Q: The target is a bacterial plasmid maintenance system antidote protein of the XRE family: MTDKLPPIHPGEILREDFMLPLGLSSNALARAIGVTPARINEIVREKRGITAETALRLARFFGTEVDLWRNLQ

The starting binder is a nanobody: QVQLVESGGGLVQPGGSLRLSCAASGSLSIKAQVGWYRQAPGEQRESVASMISPSVTNYADSVKGRFTISRDNAKNTVALQMNSLKPEDTAVYYCHALEVIRDVPVEYWGQGTQVTVSS

Predicted structure:
Amino acid sequence: MTDKLPPIHPGEILREDFMLPLGLSSNALARAIGVTPARINEIVREKRGITAETALRLARFFGTEVDLWRNLQ
Amino acid sequence: QVQLVESGGGLVQPGGSLRLSCAASGSLSIKAQVGWYRQAPGEQRESVASMISPSVTNYADSVKGRFTISRDNAKNTVALQMNSLKPEDTAVYYCHALEVIRDVPVEYWGQGTQVTVSS
Repeated sequence: MTDKLPPIHPGEILREDFMLPLGLSSNALARAIGVTPARINEIVREKRGITAETALRLARFFGTEVDLWRNLQ
Repeated sequence: QVQLVESGGGLVQPGGSLRLSCAASGSLSIKAQVGWYRQAPGEQRESVASMISPSVTNYADSVKGRFTISRDNAKNTVALQMNSLKPEDTAVYYCHALEVIRDVPVEYWGQGTQVTVSS
């Protein structure tokens, strides 16, 4: 095990590191990647993990590695 | 309207270095995500480096430790320092920006600059 920090929920990363700095709403992100706003809201509220398909769509949209969005625990 | 113009590409020997620069004309937001993509012949365009915010950067695994992205908001430029270059880094490199205007994501792309790493 190489991660010595507490687990970070991917919803926190999406909310704090991507959406907030860009001024990007859940509705706008949902439209851009083709998912429902409810799905995005549940992720950013840390109520739901990120599926492989949603991870691919986020990675494509933001230009990141897919593994960033997969469950980090 | 924002326009992105790359410069600094060229031919370099393996192990060498290049510094790419991207000048943004127009009113690109300081909140915009900026980055570099590349595309080799016969391959899909891939993200190389991005700055989501002043404190958050991402790099492709294949370039970590060798490439460094930076941004100068005063000069309205984005740079990619490329060290320890390898033949597999040969590609057209594109400057990219993403900003949100009135809740709509808007992307900008440069025309690209060729980087060739060959012995």

How does it sit on the target?

A: Every structure and outcome here is a prediction, with no measurement behind it. Numbering runs sequentially along each chain, not by an antibody scheme. In the binder's CDR3, L98 and P105 rest against target F61, V100 meets target L22 and L24, and D103 bonds with target S25 and R31. In CDR2, I52, S53 and V56 touch target F18, P21 and D17, respectively. Q33 in CDR1 and framework S47 hydrogen-bond to the target backbone at F62 and G63.

Q: What happens with Q33L, which replaces the glutamine bonded to target F62?

A: Predicted affinity rises, and this mutant becomes the running best. L33 lies against target F18 and F62. Binder S50 gains a hydrogen bond to the target's G63 backbone, while binder I52 and N58 reach target P21 and T64. Leucine probably suits these aromatic rings better than a polar amide does.

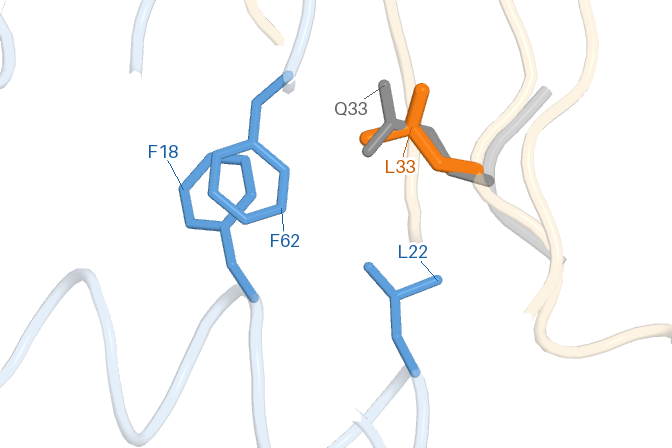
Q33L beside target F18, L22 and F62, with the old side chain gray, the new one orange and target residues blue. The close-ups each come from a single predicted structure, whose polar contacts are dashed; only those that persist from model to model count as bonds in the text.

Q: Binder D103 hydrogen-bonds to target S25 and forms a salt bridge with target R31. What about D103N?

A: It is expected to hurt. Asparagine keeps a hydrogen bond to S25 but loses the bond to its backbone and the salt bridge, suggesting that the charge matters.

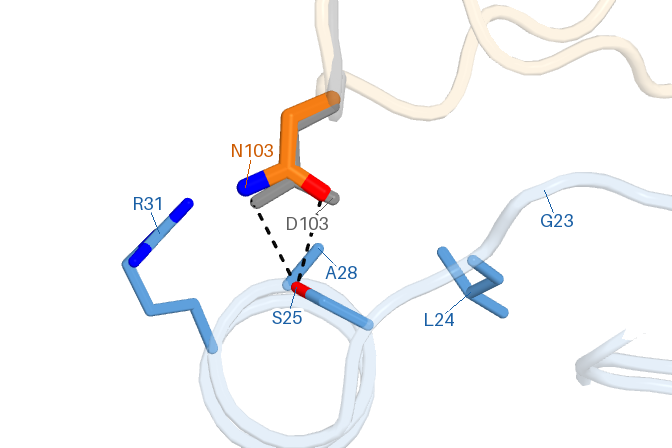
D103N near target S25, A28 and R31.

Q: And K31V, where the lysine only grazes target P21 and L22?

A: Predicted affinity holds about level, so K31 stays. Valine is just as peripheral, which may be why. Binder V56 gains contact with target F18, while I52 loses target P21.

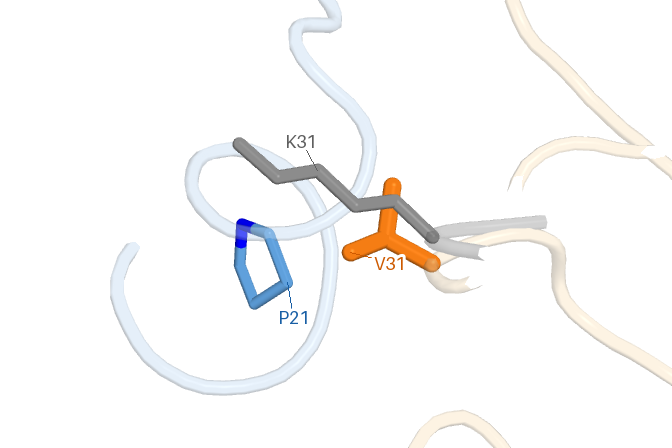
K31V beside target P21.

Q: I52G removes a side chain touching target F18, P21 and L22. How does it fare?

A: It is predicted to be tolerated, though it is not carried forward. Glycine makes no lasting contact, and binder S50 loses its bond to target G63. Those contacts seem dispensable here.

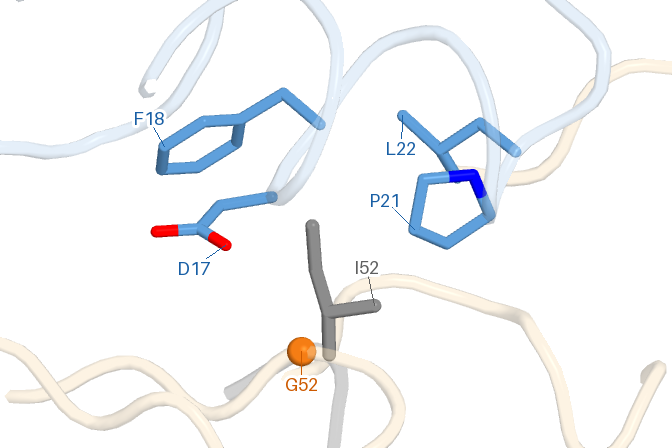
I52G with target D17, F18, P21 and L22.

Q: What about V100A with D103S, changing the valine on target L22 and L24 and the aspartate on target S25 and R31?

A: Predicted affinity falls sharply. A100 retains only L24, and S103 bonds to the target's G23 backbone instead. New bonds from binder Y37 and S50 to the target backbone apparently cannot offset the lost packing and salt bridge.

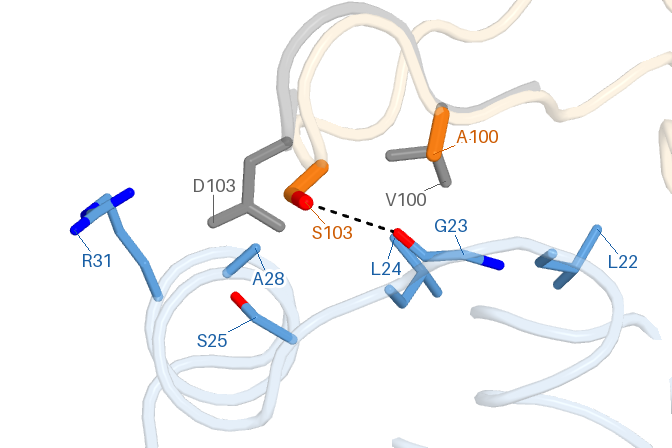
V100A and D103S among target L22, G23, L24, S25 and R31.

Q: Binder N58 touches target T64, and V100 touches target L22 and L24. What do N58W and V100W do together?

A: They are predicted to be severely damaging. No reliable binding arrangement emerges. Tryptophan may be too bulky, but neither position can be singled out.

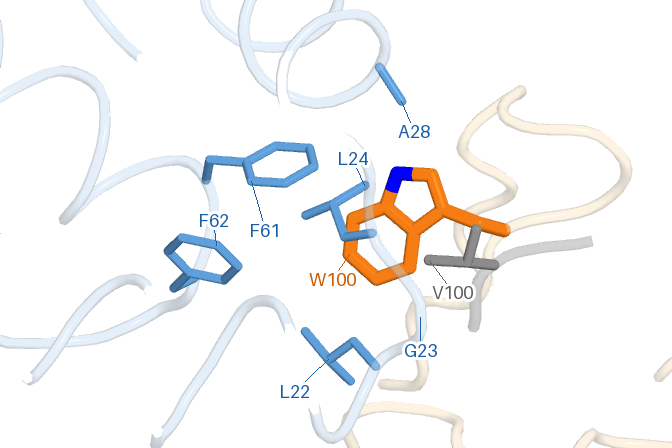
V100W with target L22, L24, F61 and F62.

Q: Suppose L33Q replaces the leucine on target F18 and F62, while S55G changes a serine with no stable contact?

A: Predicted affinity falls. Q33 bonds to the F62 backbone again, G55 stays uninvolved, and binder S50 loses its bond to target G63. Given the earlier Q33L result, losing leucine is the likelier cause.

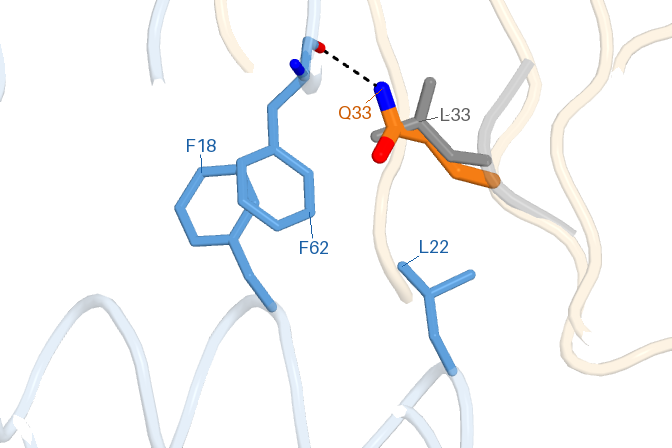
L33Q beside target F18, L22 and F62.

Q: Neither S53 nor T57 consistently touches the target in the running best. What comes of S53N with T57I?

A: The pair is predicted to be advantageous and joins Q33L in the running best. N53 brushes target P21, I57 makes no lasting contact, and binder V56 gains target F18. That gain also accompanies the neutral K31V, so the contacts leave the benefit unexplained, and neither mutation can take sole credit.

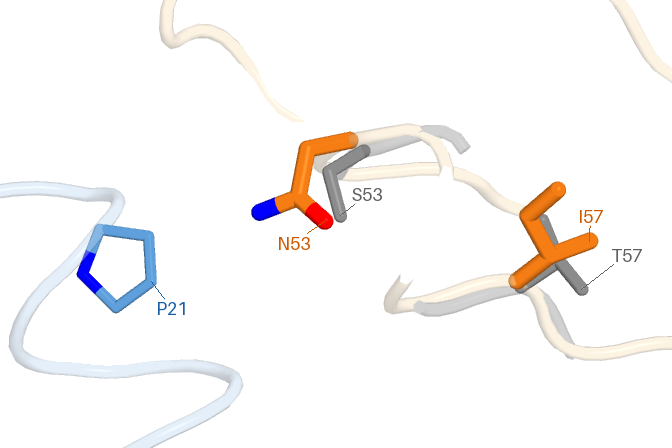
S53N and T57I with target P21.

Q: How about L98I with D103Y? The leucine rests on target F61, and the aspartate holds target S25 and R31.

A: This mutant is expected to hurt badly. I98 still meets F61, but Y103 only skims target A28. Although binder Y37 gains bonds to the target backbone, losing the aspartate's interactions probably dominates.

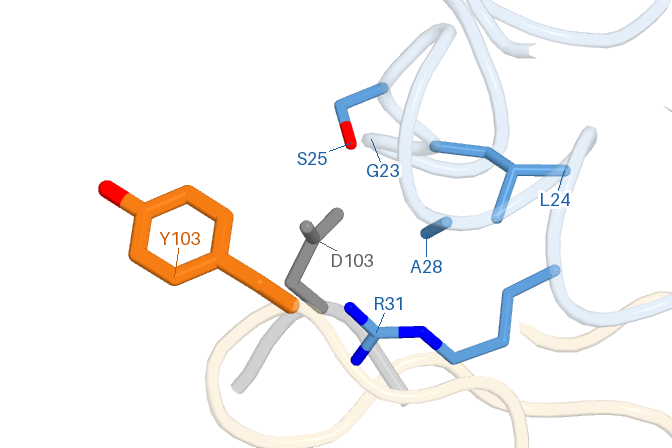
D103Y near target S25, A28 and R31.

Q: Binder S50 bonds to target G63, and I52 now touches target F18 and L22. What follows from S50A with I52P?

A: Predicted affinity drops. A50 loses the hydrogen bond, and P52 keeps only F18. Binder N53 gains target D17 and P21, while target F18 trades binder V56 for L33. Since I52G sheds similar contacts harmlessly, proline may be distorting the loop, though alanine could contribute.

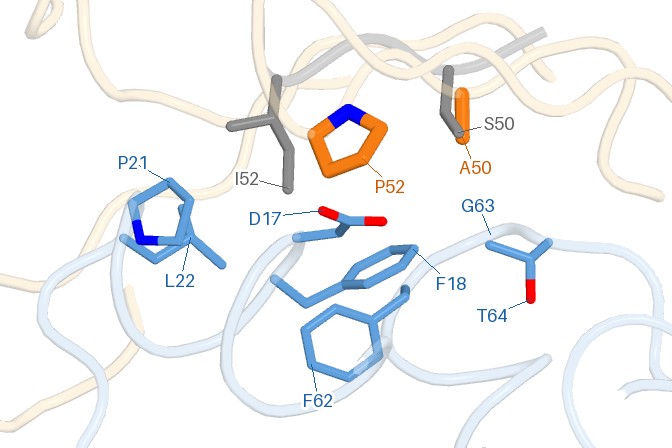
S50A and I52P with target F18, L22, F62 and G63.

Q: And I52L with V56P, where the isoleucine meets target F18 and L22 and the valine meets target D17 and F18?

A: The combination is predicted to be damaging. Both positions keep their partners, so the contacts offer no explanation. Proline's rigid backbone is one possible cause.

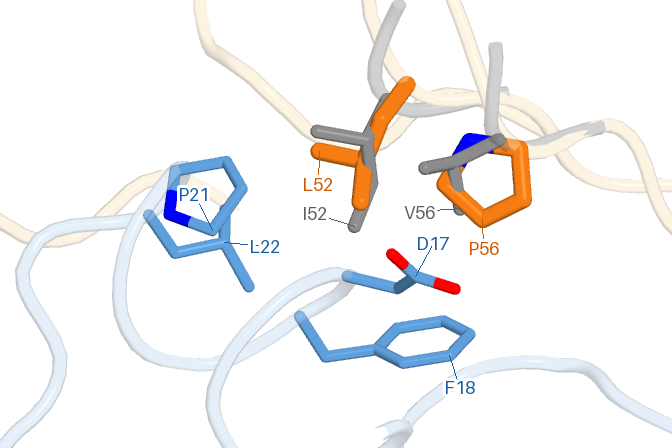
I52L and V56P beside target D17, F18 and L22.

Q: What does D103Y do alone, replacing the partner of target S25 and R31?

A: Predicted affinity falls steeply, and the binder has no dependable placement. A large neutral ring seems a poor substitute for aspartate, and could account for the earlier result with L98I.

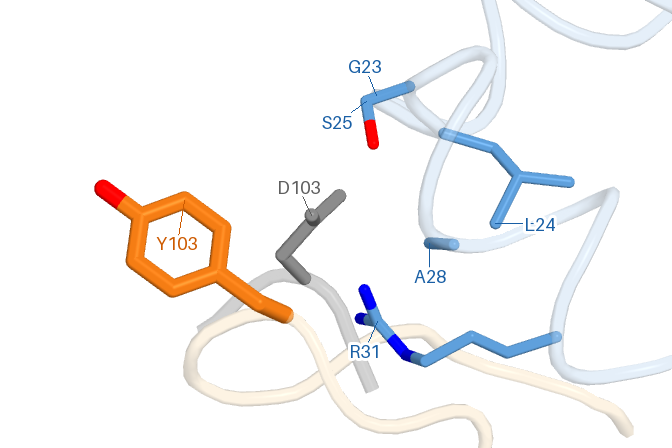
D103Y laid onto the earlier design's pose, near target S25, A28 and R31.

Q: Binder V100 now sits against target L22, G23 and L24. What about V100Q?

A: It is expected to hurt greatly. Glutamine keeps L24 and bonds to the G23 backbone but loses L22, while binder D103 loses its bond to the target's S25 backbone. A longer, polar side chain probably fits these leucines poorly.

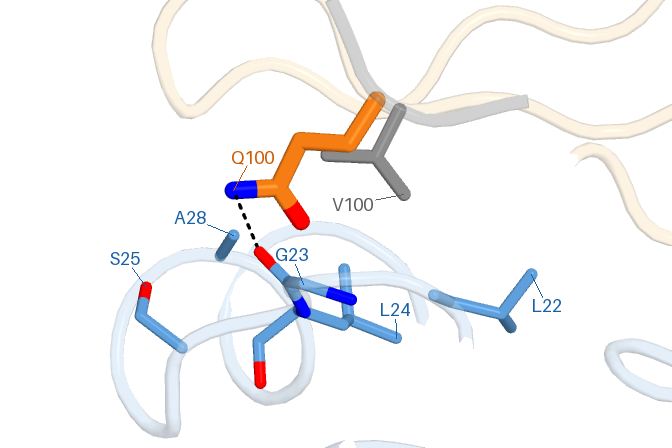
V100Q with target L22, G23, L24 and S25.

Q: How does N58D fare, at the asparagine touching target T64?

A: Predicted affinity is essentially unchanged, so N58 stays. Aspartate keeps T64 and adds a hydrogen bond to the target's E65 backbone, a gain perhaps offset by bringing negative charges together.

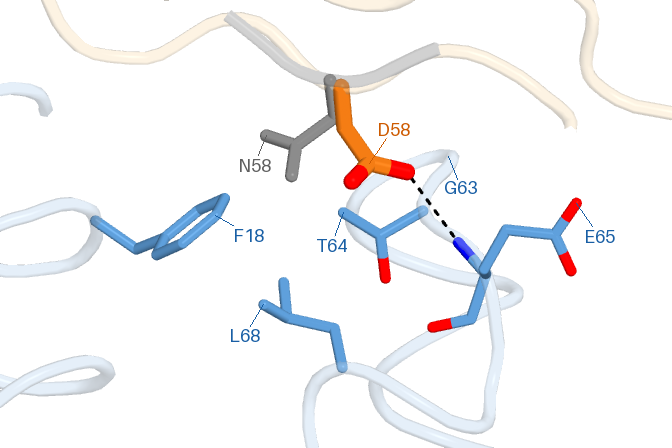
N58D near target G63, T64 and E65.

Q: And D103S alone, at the aspartate bonded to target S25 and R31?

A: It is predicted to be damaging. Serine only brushes target A28 and R31, probably lacking both the reach and the charge to replace aspartate.

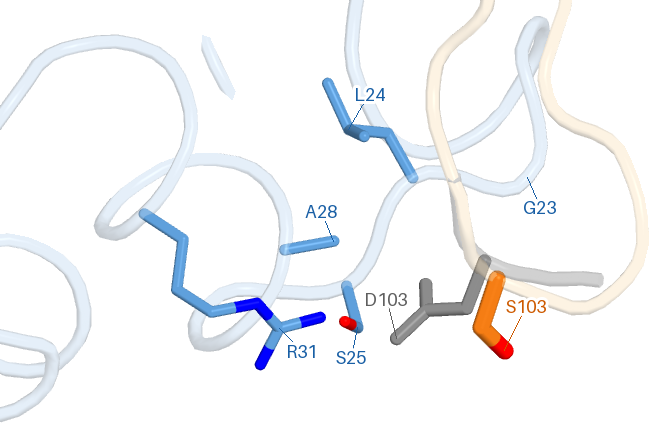
D103S near target S25, A28 and R31.

Q: What if N58S shortens the side chain against target T64?

A: It is predicted to be tolerated, leaving the running best as it is. Serine still touches T64, suggesting that this contact does not require asparagine.

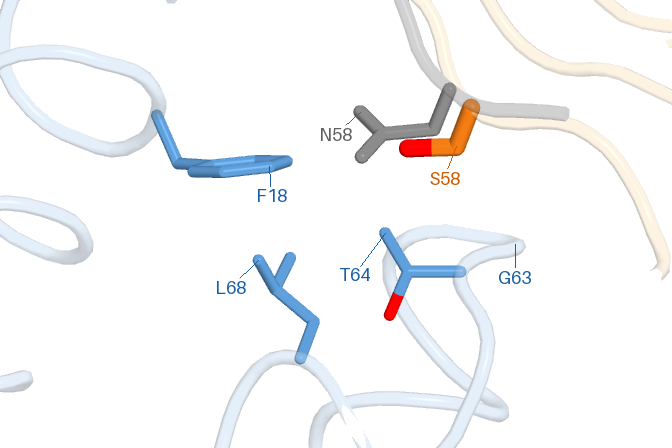
N58S with target F18, G63, T64 and L68.

Q: Which design is best overall?

A: The one carrying Q33L, S53N and T57I. Its predicted affinity is far above that of the start, with moderate confidence in the modelled interface: QVQLVESGGGLVQPGGSLRLSCAASGSLSIKALVGWYRQAPGEQRESVASMINPSVINYADSVKGRFTISRDNAKNTVALQMNSLKPEDTAVYYCHALEVIRDVPVEYWGQGTQVTVSS

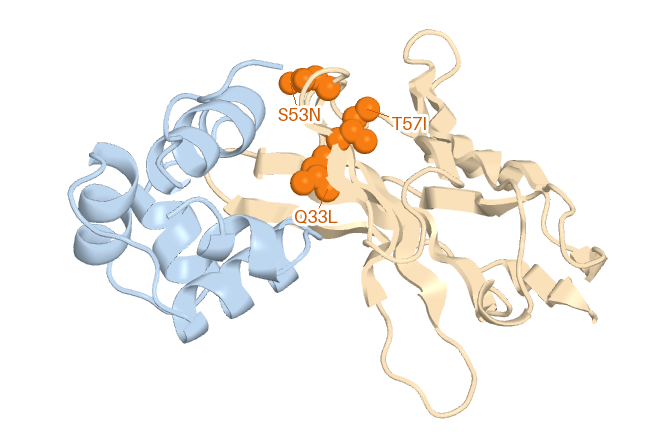
The final complex, with the target pale blue, the binder pale orange and side chains that differ from the start as orange spheres.

Q: What does this target want from a binder?

A: The predictions favor leucine at binder position 33 against target F62, compact hydrophobic valine at 100 against target L22 and L24, and aspartate at 103 for target S25 and R31. Binder L98 and P105 cover target F61, though neither is tested alone. N53 and I57 are favored as a pair, for unclear reasons. The binder tolerates valine at 31, glycine at 52, and aspartate or serine at 58.

The predictions argue against neutral replacements at 103 and glutamine at 100. Alanine or tryptophan at 100, tryptophan at 58, and proline at 52 or 56 also look risky, although that evidence comes only from double mutants.